A loop proline, next to an isoleucine, marks the site on this target, a DUF2218 domain-containing protein from Pseudomonadaceae. The binder is a nanobody, numbered sequentially along its chain. All structures here are computed, as is every verdict on whether a change helps or harms binding, and nothing is measured.

Target sequence: MYQSRASVSTPNAERLIKRLSNHWRHKFPVQLSPEGADIELPIGTCSLHNTQGGLQVTLKASEDEQLQRMQTVVADHLQRMGNDEALAFDWQP

Starting nanobody: QVQLQESGGGLVQAGGSLRLSCAASAANFKKLAMGWYRQAPGKERAAAAAAAAGGSSAAADSVKGRFTISRDNAKNTVYLQMNSLKPEDTAVYYCAAAHSPEIEWSYWGQGTQVTVSS

In silico complex, binder last:
């Protein structure tokens, strides 16, 4: 199991979580909680957590290629959900 | 190529259970992600449950606790166990598959009708 996470500095974590979850809710299984969402992609699990000043993104996959693909897909979608806000993703183990 | 065939649909009373099967013809089934989708009359197709190739799985909130996806890699088959069925679960249920590392569901079955009566 491969894992990566990013702590994204943003005042808009709640909005980002809601917009991404709504965008994907018919395409993939989504489970919501008060502080976040878990999204089951075909290549692994994407977990979003509102840290009250930022967004924690945690990605889990069984292969490194799947994990790298997920990093790109999730970052691109979150950036689109953020409109003009610049988001920085520093993926860590 | 991957071909998918669903079976196990039918008429069931509310509160009942049903198990759907999806047989896959695939060279490397264990590397496929598998999913179950449903389309109720007048609604768009929506995810019910999915299992990633690596073994993680989840059900959508609308069926969490009632529906469970499982797979048998030796039989190239994925299942959807549906418990505590409700009339709103009435839909055509589709099996779907994707190759790693794709996130798009590229292969779809023809669907099996599930009808839940009061």
């Amino acid at each position: 199991m491969y894992q990566s996470r990013a702590s994204v500095s943003t005042p808009n974590a709640e909005r980002l979580i809601k917009r991404l979850s709504n965008h994907w809710r018919h395409k993939f299984p989504v489970q919501l909680s008060p502080e976040g969402a878990d999204i089951e992609l075909p290549i692994g699990t994407c977990s979003l957590h509102n840290t009250q000043g930022g967004l924690q993104v945690t990605l889990k996959a069984s292969e490194d290629e799947q994990l790298q693909r997920m990093q790109t897909v999730v970052a691109d979608h979150l950036q689109r959900m953020g409109n003009d806000e610049a988001l920085a993703f520093d993926w860590q183990p | 190529q991957v071909q998918l065939q669903e079976s196990g649909g039918g008429l069931v009373q509310a509160g009942g259970s049903l198990r759907l099967s999806c047989a896959a013809s695939a060279a490397n089934f264990k590397k496929l992600a598998m999913g179950w989708y449903r389309q109720a009359p007048g609604k768009e197709r929506a995810a019910a449950a999915a299992a990633a190739a690596g073994g993680s799985s989840a059900a959508a909130d609308s069926v969490k606790g009632r529906f469970t996806i499982s797979r048998d890699n030796a039989k190239n088959t994925v299942y959807l166990q549906m418990n505590s069925l409700k009339p709103e679960d009435t839909a055509v249920y589709y099996c779907a598959a994707a190759h790693s590392p794709e996130i798009e569901w590229s292969y779809w079955g023809q669907g099996t009708q599930v009808t839940v009566s009061s």

The nanobody's CDR3 lies against the target's Pro42, Ile43 and a nearby helix, while CDR2 and the framework follow the stretch from His26 to Leu32. Each variant is built on the baseline, the best design so far, and compared with it.

Is predicted binding gained or reduced with A33D+S57R? Greatly reduced. Ala33 in CDR1 rests against the target's Pro42, and Ser57 in CDR2 only grazes Glu40. The variant has no reliable pose. A carboxylate would suit the nonpolar proline ring poorly, but either change could be responsible.

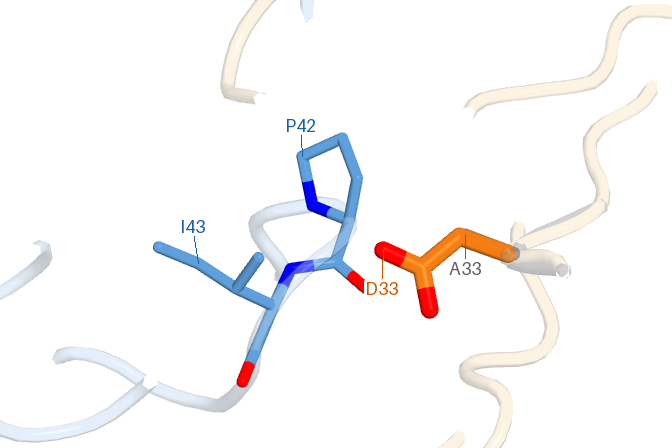
A33D near the target's Pro42 and Ile43, with the variant laid onto the earlier pose, the old side chain gray, the new one orange and target residues blue. Each close-up shows one of several predicted models, with close polar atoms joined by dashes; the text follows the consensus of the predictions, so the two can differ.

Does modelled binding rise after A50E? No, it falls. Ala50 in CDR2 sits against the target's Pro29, whereas the glutamate finds no lasting partner and the nanobody docks differently. A long, charged side chain probably fits badly there.

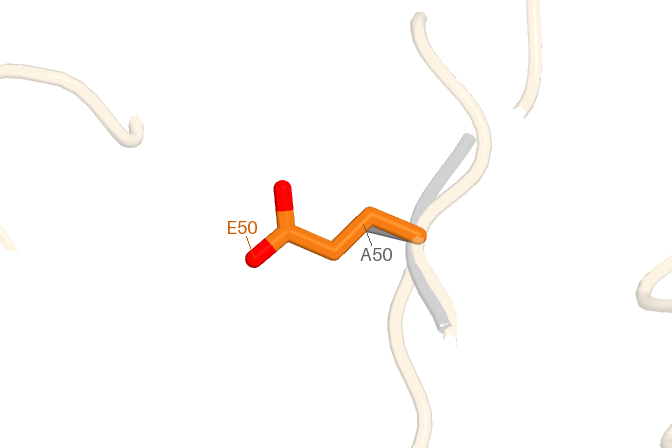
A50E, with the old binder laid onto the new pose and no target residue close enough to draw.

Is the predicted interaction reinforced by S56N? No, it is badly undermined. Ser56 in CDR2 hydrogen-bonds to the target's Glu40, and with asparagine no dependable pose emerges. An amide can donate hydrogen bonds too, so the hydroxyl's particular reach may matter.

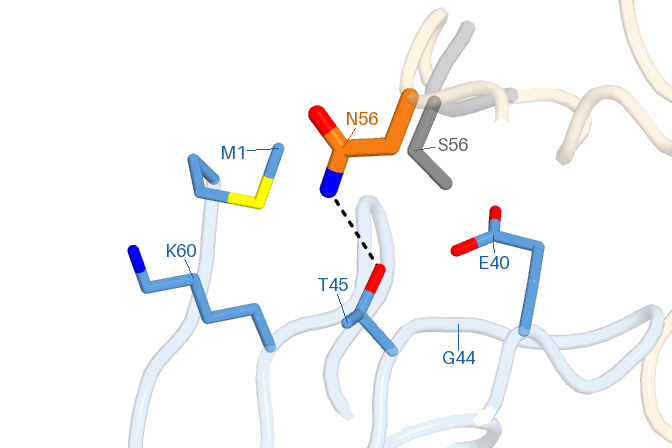
S56N near the target's Glu40, Gly44 and Thr45.

Suppose A58N+P101Y is swapped in. Would that be an upgrade? No, a large predicted downgrade. In CDR2, Asn58 keeps alanine's contact with the target's Glu40 and adds a hydrogen bond to Gln31. In CDR3, Tyr101 trades proline's packing on the target's Glu65 and Gln66 for a backbone hydrogen bond to Arg69. Framework contacts with His26 disappear, and the blame cannot be divided between the changes.

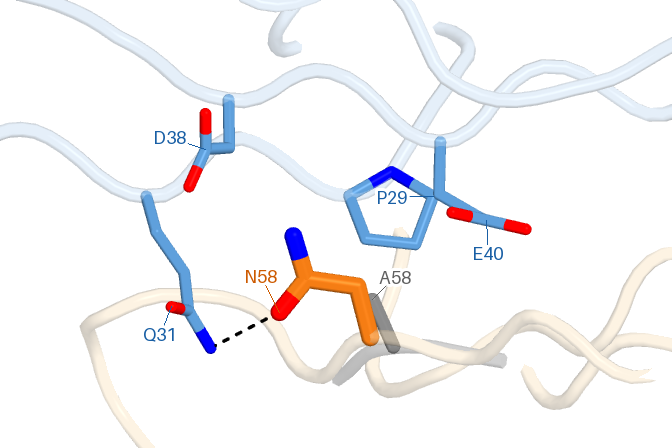
A58N beside the target's Pro29, Gln31, Asp38 and Glu40.

Would the nanobody bind better or worse after A52E? Worse, the prediction says. Ala52 in CDR2 skims the target's Glu40 to Gly44 stretch. The glutamate makes no stable contact and the pose changes, perhaps from crowding or repulsion by Glu40.

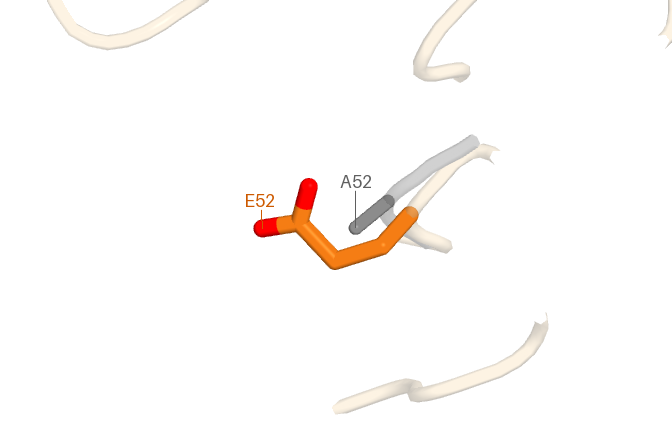
A52E, with the old binder laid onto the new pose and no target residue in drawing range.

What is the expected outcome of P101R+I103S? Probably much weaker binding. Arg101 forms a salt bridge with the target's Glu65, but Ser103 only brushes Ile43 and Val73, which isoleucine packs against. The framework's His26 contacts also go. Losing hydrophobic cover is a plausible cost, though neither change is isolated.

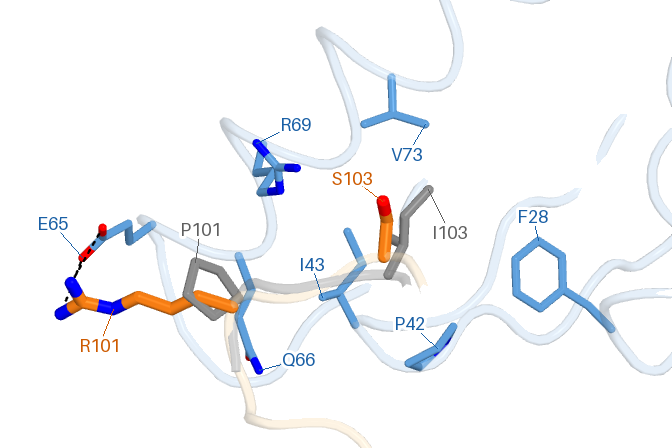
P101R+I103S among the target's Ile43, Glu65, Gln66, Arg69 and Val73.

Is computed binding gained or reduced with A33I? Sharply reduced. The alanine's contact with the target's Pro42 gives way to no trustworthy pose at all. Isoleucine is nonpolar, so this result, together with the aspartate variant, suggests that space is tight.

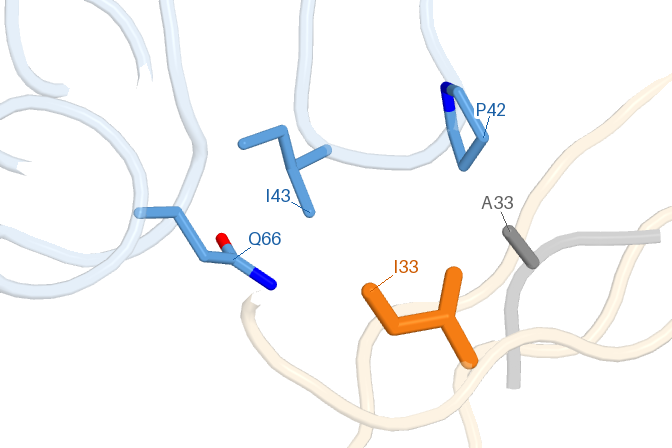
A33I near the target's Pro42, Ile43 and Gln66.

Does predicted binding rise after W105P? No, it drops. Trp105 in CDR3 lies on the target's Pro42 and hydrogen-bonds to the Lys27 backbone. Proline holds no steady contact, and the nanobody's Tyr37 stops packing on Lys27. The likely cost is the missing aromatic surface.

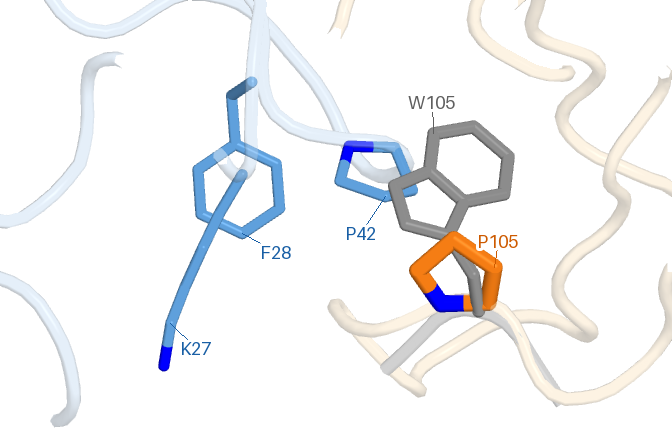
W105P beside the target's Lys27, Phe28 and Pro42.

Is the modelled interaction reinforced by P101T? No, it is undermined. Thr101 gains a backbone hydrogen bond to the target's Arg69 but gives up proline's packing on Glu65 and Gln66, and the framework loses contacts with His26. Nonpolar contact with that helix may be worth more than the new bond.

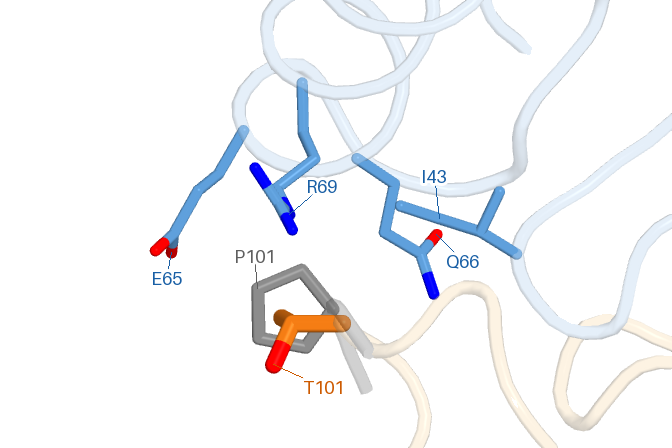
P101T near the target's Glu65, Gln66 and Arg69.

Would swapping in A98L+P101Y be an upgrade? No, a steep downgrade in the prediction. Ala98 in CDR3 lightly touches the target's Pro42, and Pro101 lies against Glu65 and Gln66. The variant has no credible pose. Leucine may crowd Pro42, but Tyr101 has already appeared in a poor variant, so the cause stays open.

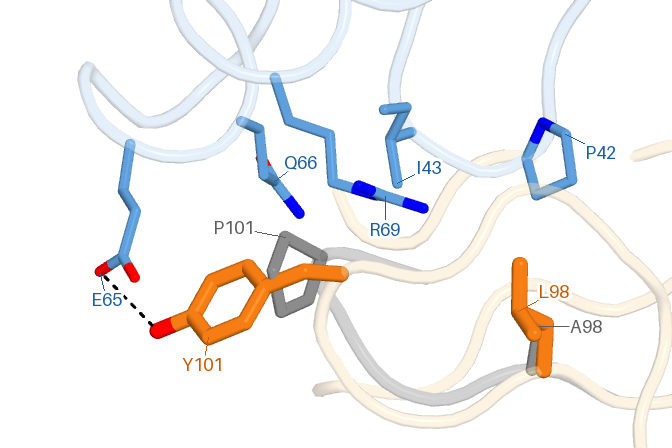
A98L+P101Y near the target's Pro42, Ile43, Glu65, Gln66 and Arg69.

Would binding be better or worse after S100P? Better, by prediction, and this variant becomes the baseline. Ser100 in CDR3 hydrogen-bonds to the target's Gln66. Proline gives up that bond but packs on both Gln66 and Ile43, while the nanobody's Ala98 settles against Pro42. The ring probably suits the hydrophobic isoleucine and may stiffen CDR3.

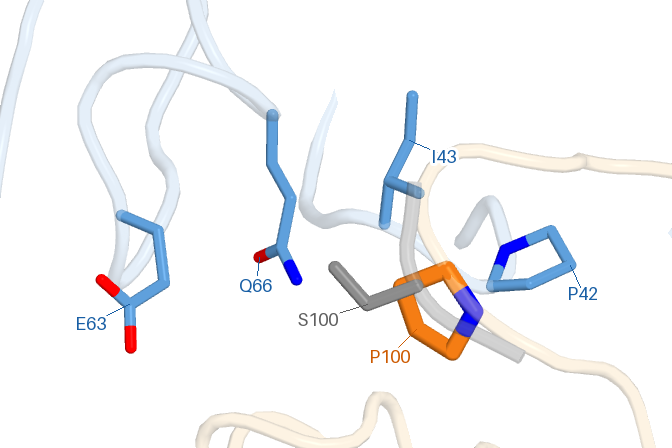
S100P beside the target's Pro42, Ile43, Glu63 and Gln66.

What is the expected outcome of A59D+I103F? Probably far weaker binding. Asp59 in CDR2 keeps the backbone hydrogen bond to the target's Gln31 and adds another. Phe103 retains isoleucine's contacts with the target's Phe28 and Ile43, leaves Pro42, and reaches Trp24, Leu41 and Val73. Framework contacts with His26 are lost, but the contacts do not clearly explain so large a fall.

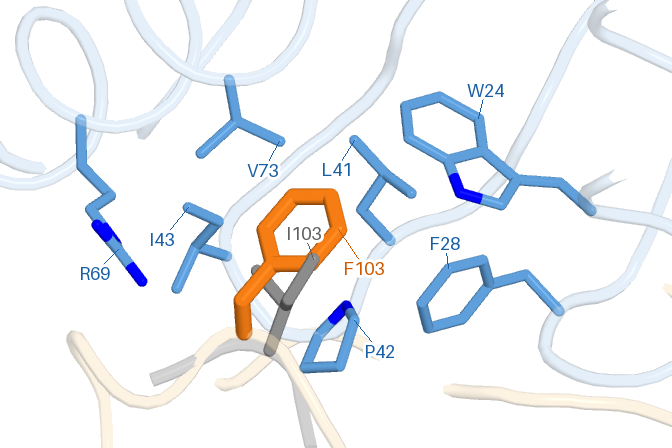
I103F among the target's Trp24, Phe28, Leu41, Ile43 and Val73.

Is predicted binding gained or reduced with A58L+P101L? Gained, and both changes enter the baseline. Ala58 touches only the target's Glu40, whereas leucine spreads across Pro29 to Gln31 and Asp38 to Glu40. Position 101 moves from the target's Arg69 back onto Glu65 and Gln66. Broader nonpolar packing is the likely benefit, though the credit cannot be split. The His26 contacts vanish here too, so their loss need not sink a variant.

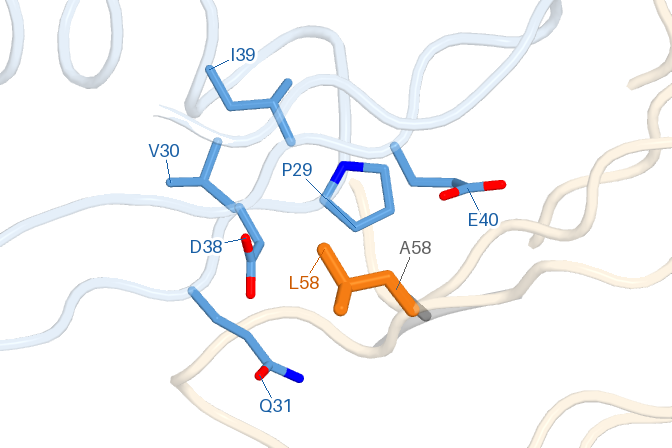
A58L against the target's Pro29 to Gln31 and Asp38 to Glu40.

Does computed binding rise after S56T? No, it stays about flat, and serine remains. Ser56 now hydrogen-bonds to the target's Glu40 and Thr45. Threonine keeps the Glu40 bond and packs on Thr45 and Met1. Unlike asparagine, it preserves the short hydroxyl, which may be why it is tolerated.

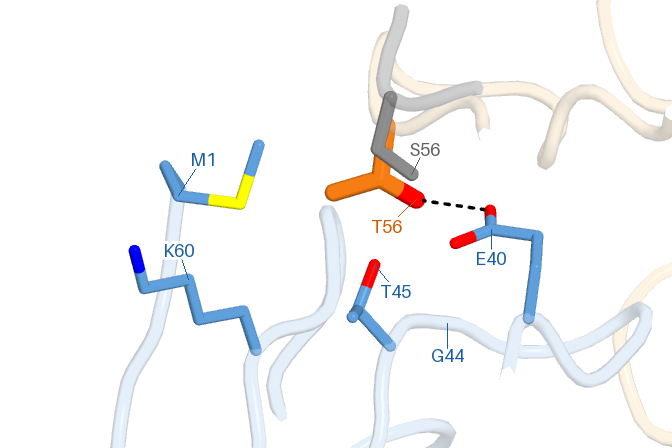
S56T near the target's Met1, Glu40 and Thr45.

Is the predicted interaction reinforced by A59V? No, it is left much as it is, and alanine stays. Both residues bond to the target's Gln31 through their own backbone, so the extra methyl groups apparently have little to offer.

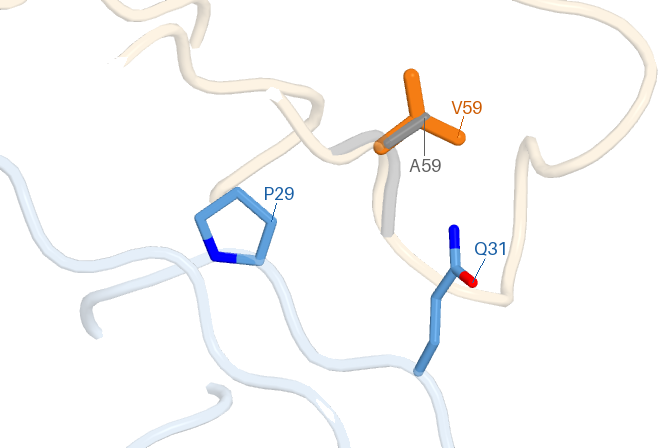
A59V beside the target's Pro29 and Gln31.

Suppose K31Y+L58F is swapped in. Is that an upgrade? No, a large modelled downgrade. In CDR1, Lys31 has a salt bridge with the target's Glu63, while tyrosine finds no regular partner. Phe58 keeps only the target's Glu40 from leucine's broad footprint, and the nanobody's Ser56 loses its bond to that residue. Either the lost charge or the rigid ring could be at fault.

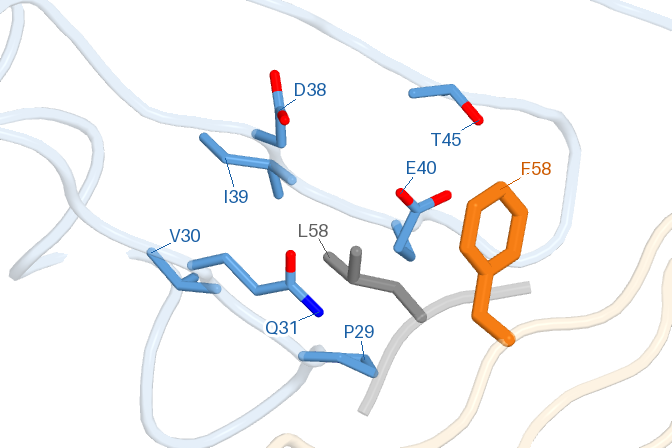
L58F near the target's Pro29, Gln31, Asp38 and Glu40.

Would binding be better or worse after W105F? Better, as modelled, and the change joins the baseline. Phenylalanine lies on the target's Pro42 just as tryptophan does. In the framework, Ala46 regains the target's His26 and Glu44 hydrogen-bonds to it. The smaller ring may let the framework sit closer while keeping the aromatic face that proline lacks.

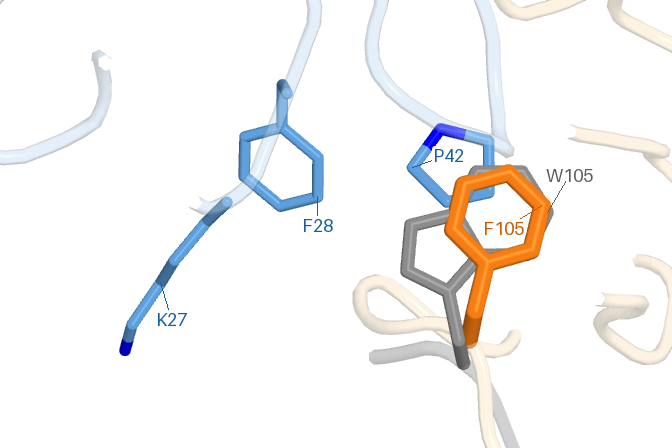
W105F beside the target's Lys27, Phe28 and Pro42.

What is the expected outcome of S57Y? Probably unchanged binding, so the baseline stands. Tyrosine, like serine, only skims the target's Glu40, suggesting that this CDR2 position has room for a ring but little use for one.

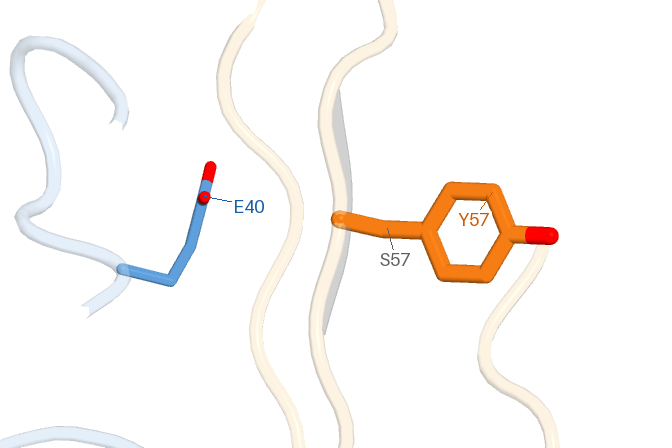
S57Y near the target's Glu40.

The best design overall carries A58L+S100P+P101L+W105F. Its predicted binding is far better than that of the starting nanobody, and its interface is modelled with confidence.

Final nanobody: QVQLQESGGGLVQAGGSLRLSCAASAANFKKLAMGWYRQAPGKERAAAAAAAAGGSSLAADSVKGRFTISRDNAKNTVYLQMNSLKPEDTAVYYCAAAHPLEIEFSYWGQGTQVTVSS

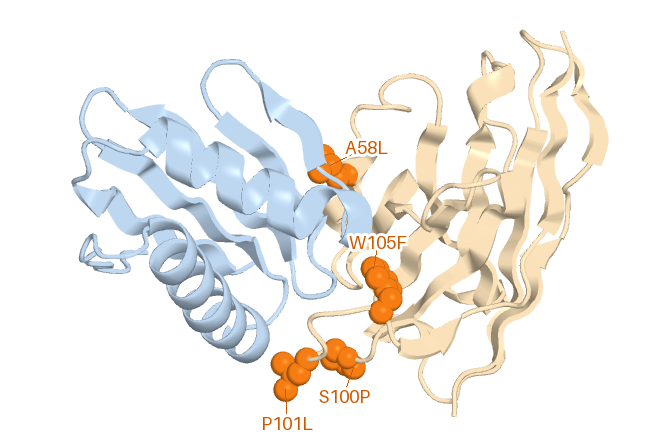
The final complex, with the target pale blue, the binder pale orange and side chains that differ from the start as orange spheres.

Against this target, the predictions favor well-fitted nonpolar side chains. The nanobody's Phe105 covers the target's Pro42, its Ile103 packs on Ile43 and Val73, and its Pro100 sits by Gln66. Leucines at binder positions 58 and 101, supported only as a pair, lie on the target's Pro29 to Gln31 and Asp38 to Glu40 stretches and on its Glu65 and Gln66 helix. A short hydroxyl at 56 suits the target's Glu40. The nanobody's Tyr37, Ala47, Ala59 and Asp61 supply hydrogen bonds along the target's His26 to Leu32 stretch, and positions 57 and 59 tolerate some variation.

The predictions favor keeping binder positions 33, 50 and 52 small, and avoiding asparagine at 56, threonine at 101 and proline at 105. Serine or phenylalanine at 103, asparagine or phenylalanine at 58, and leucine at 98 are also suspect, though each appears only alongside another change.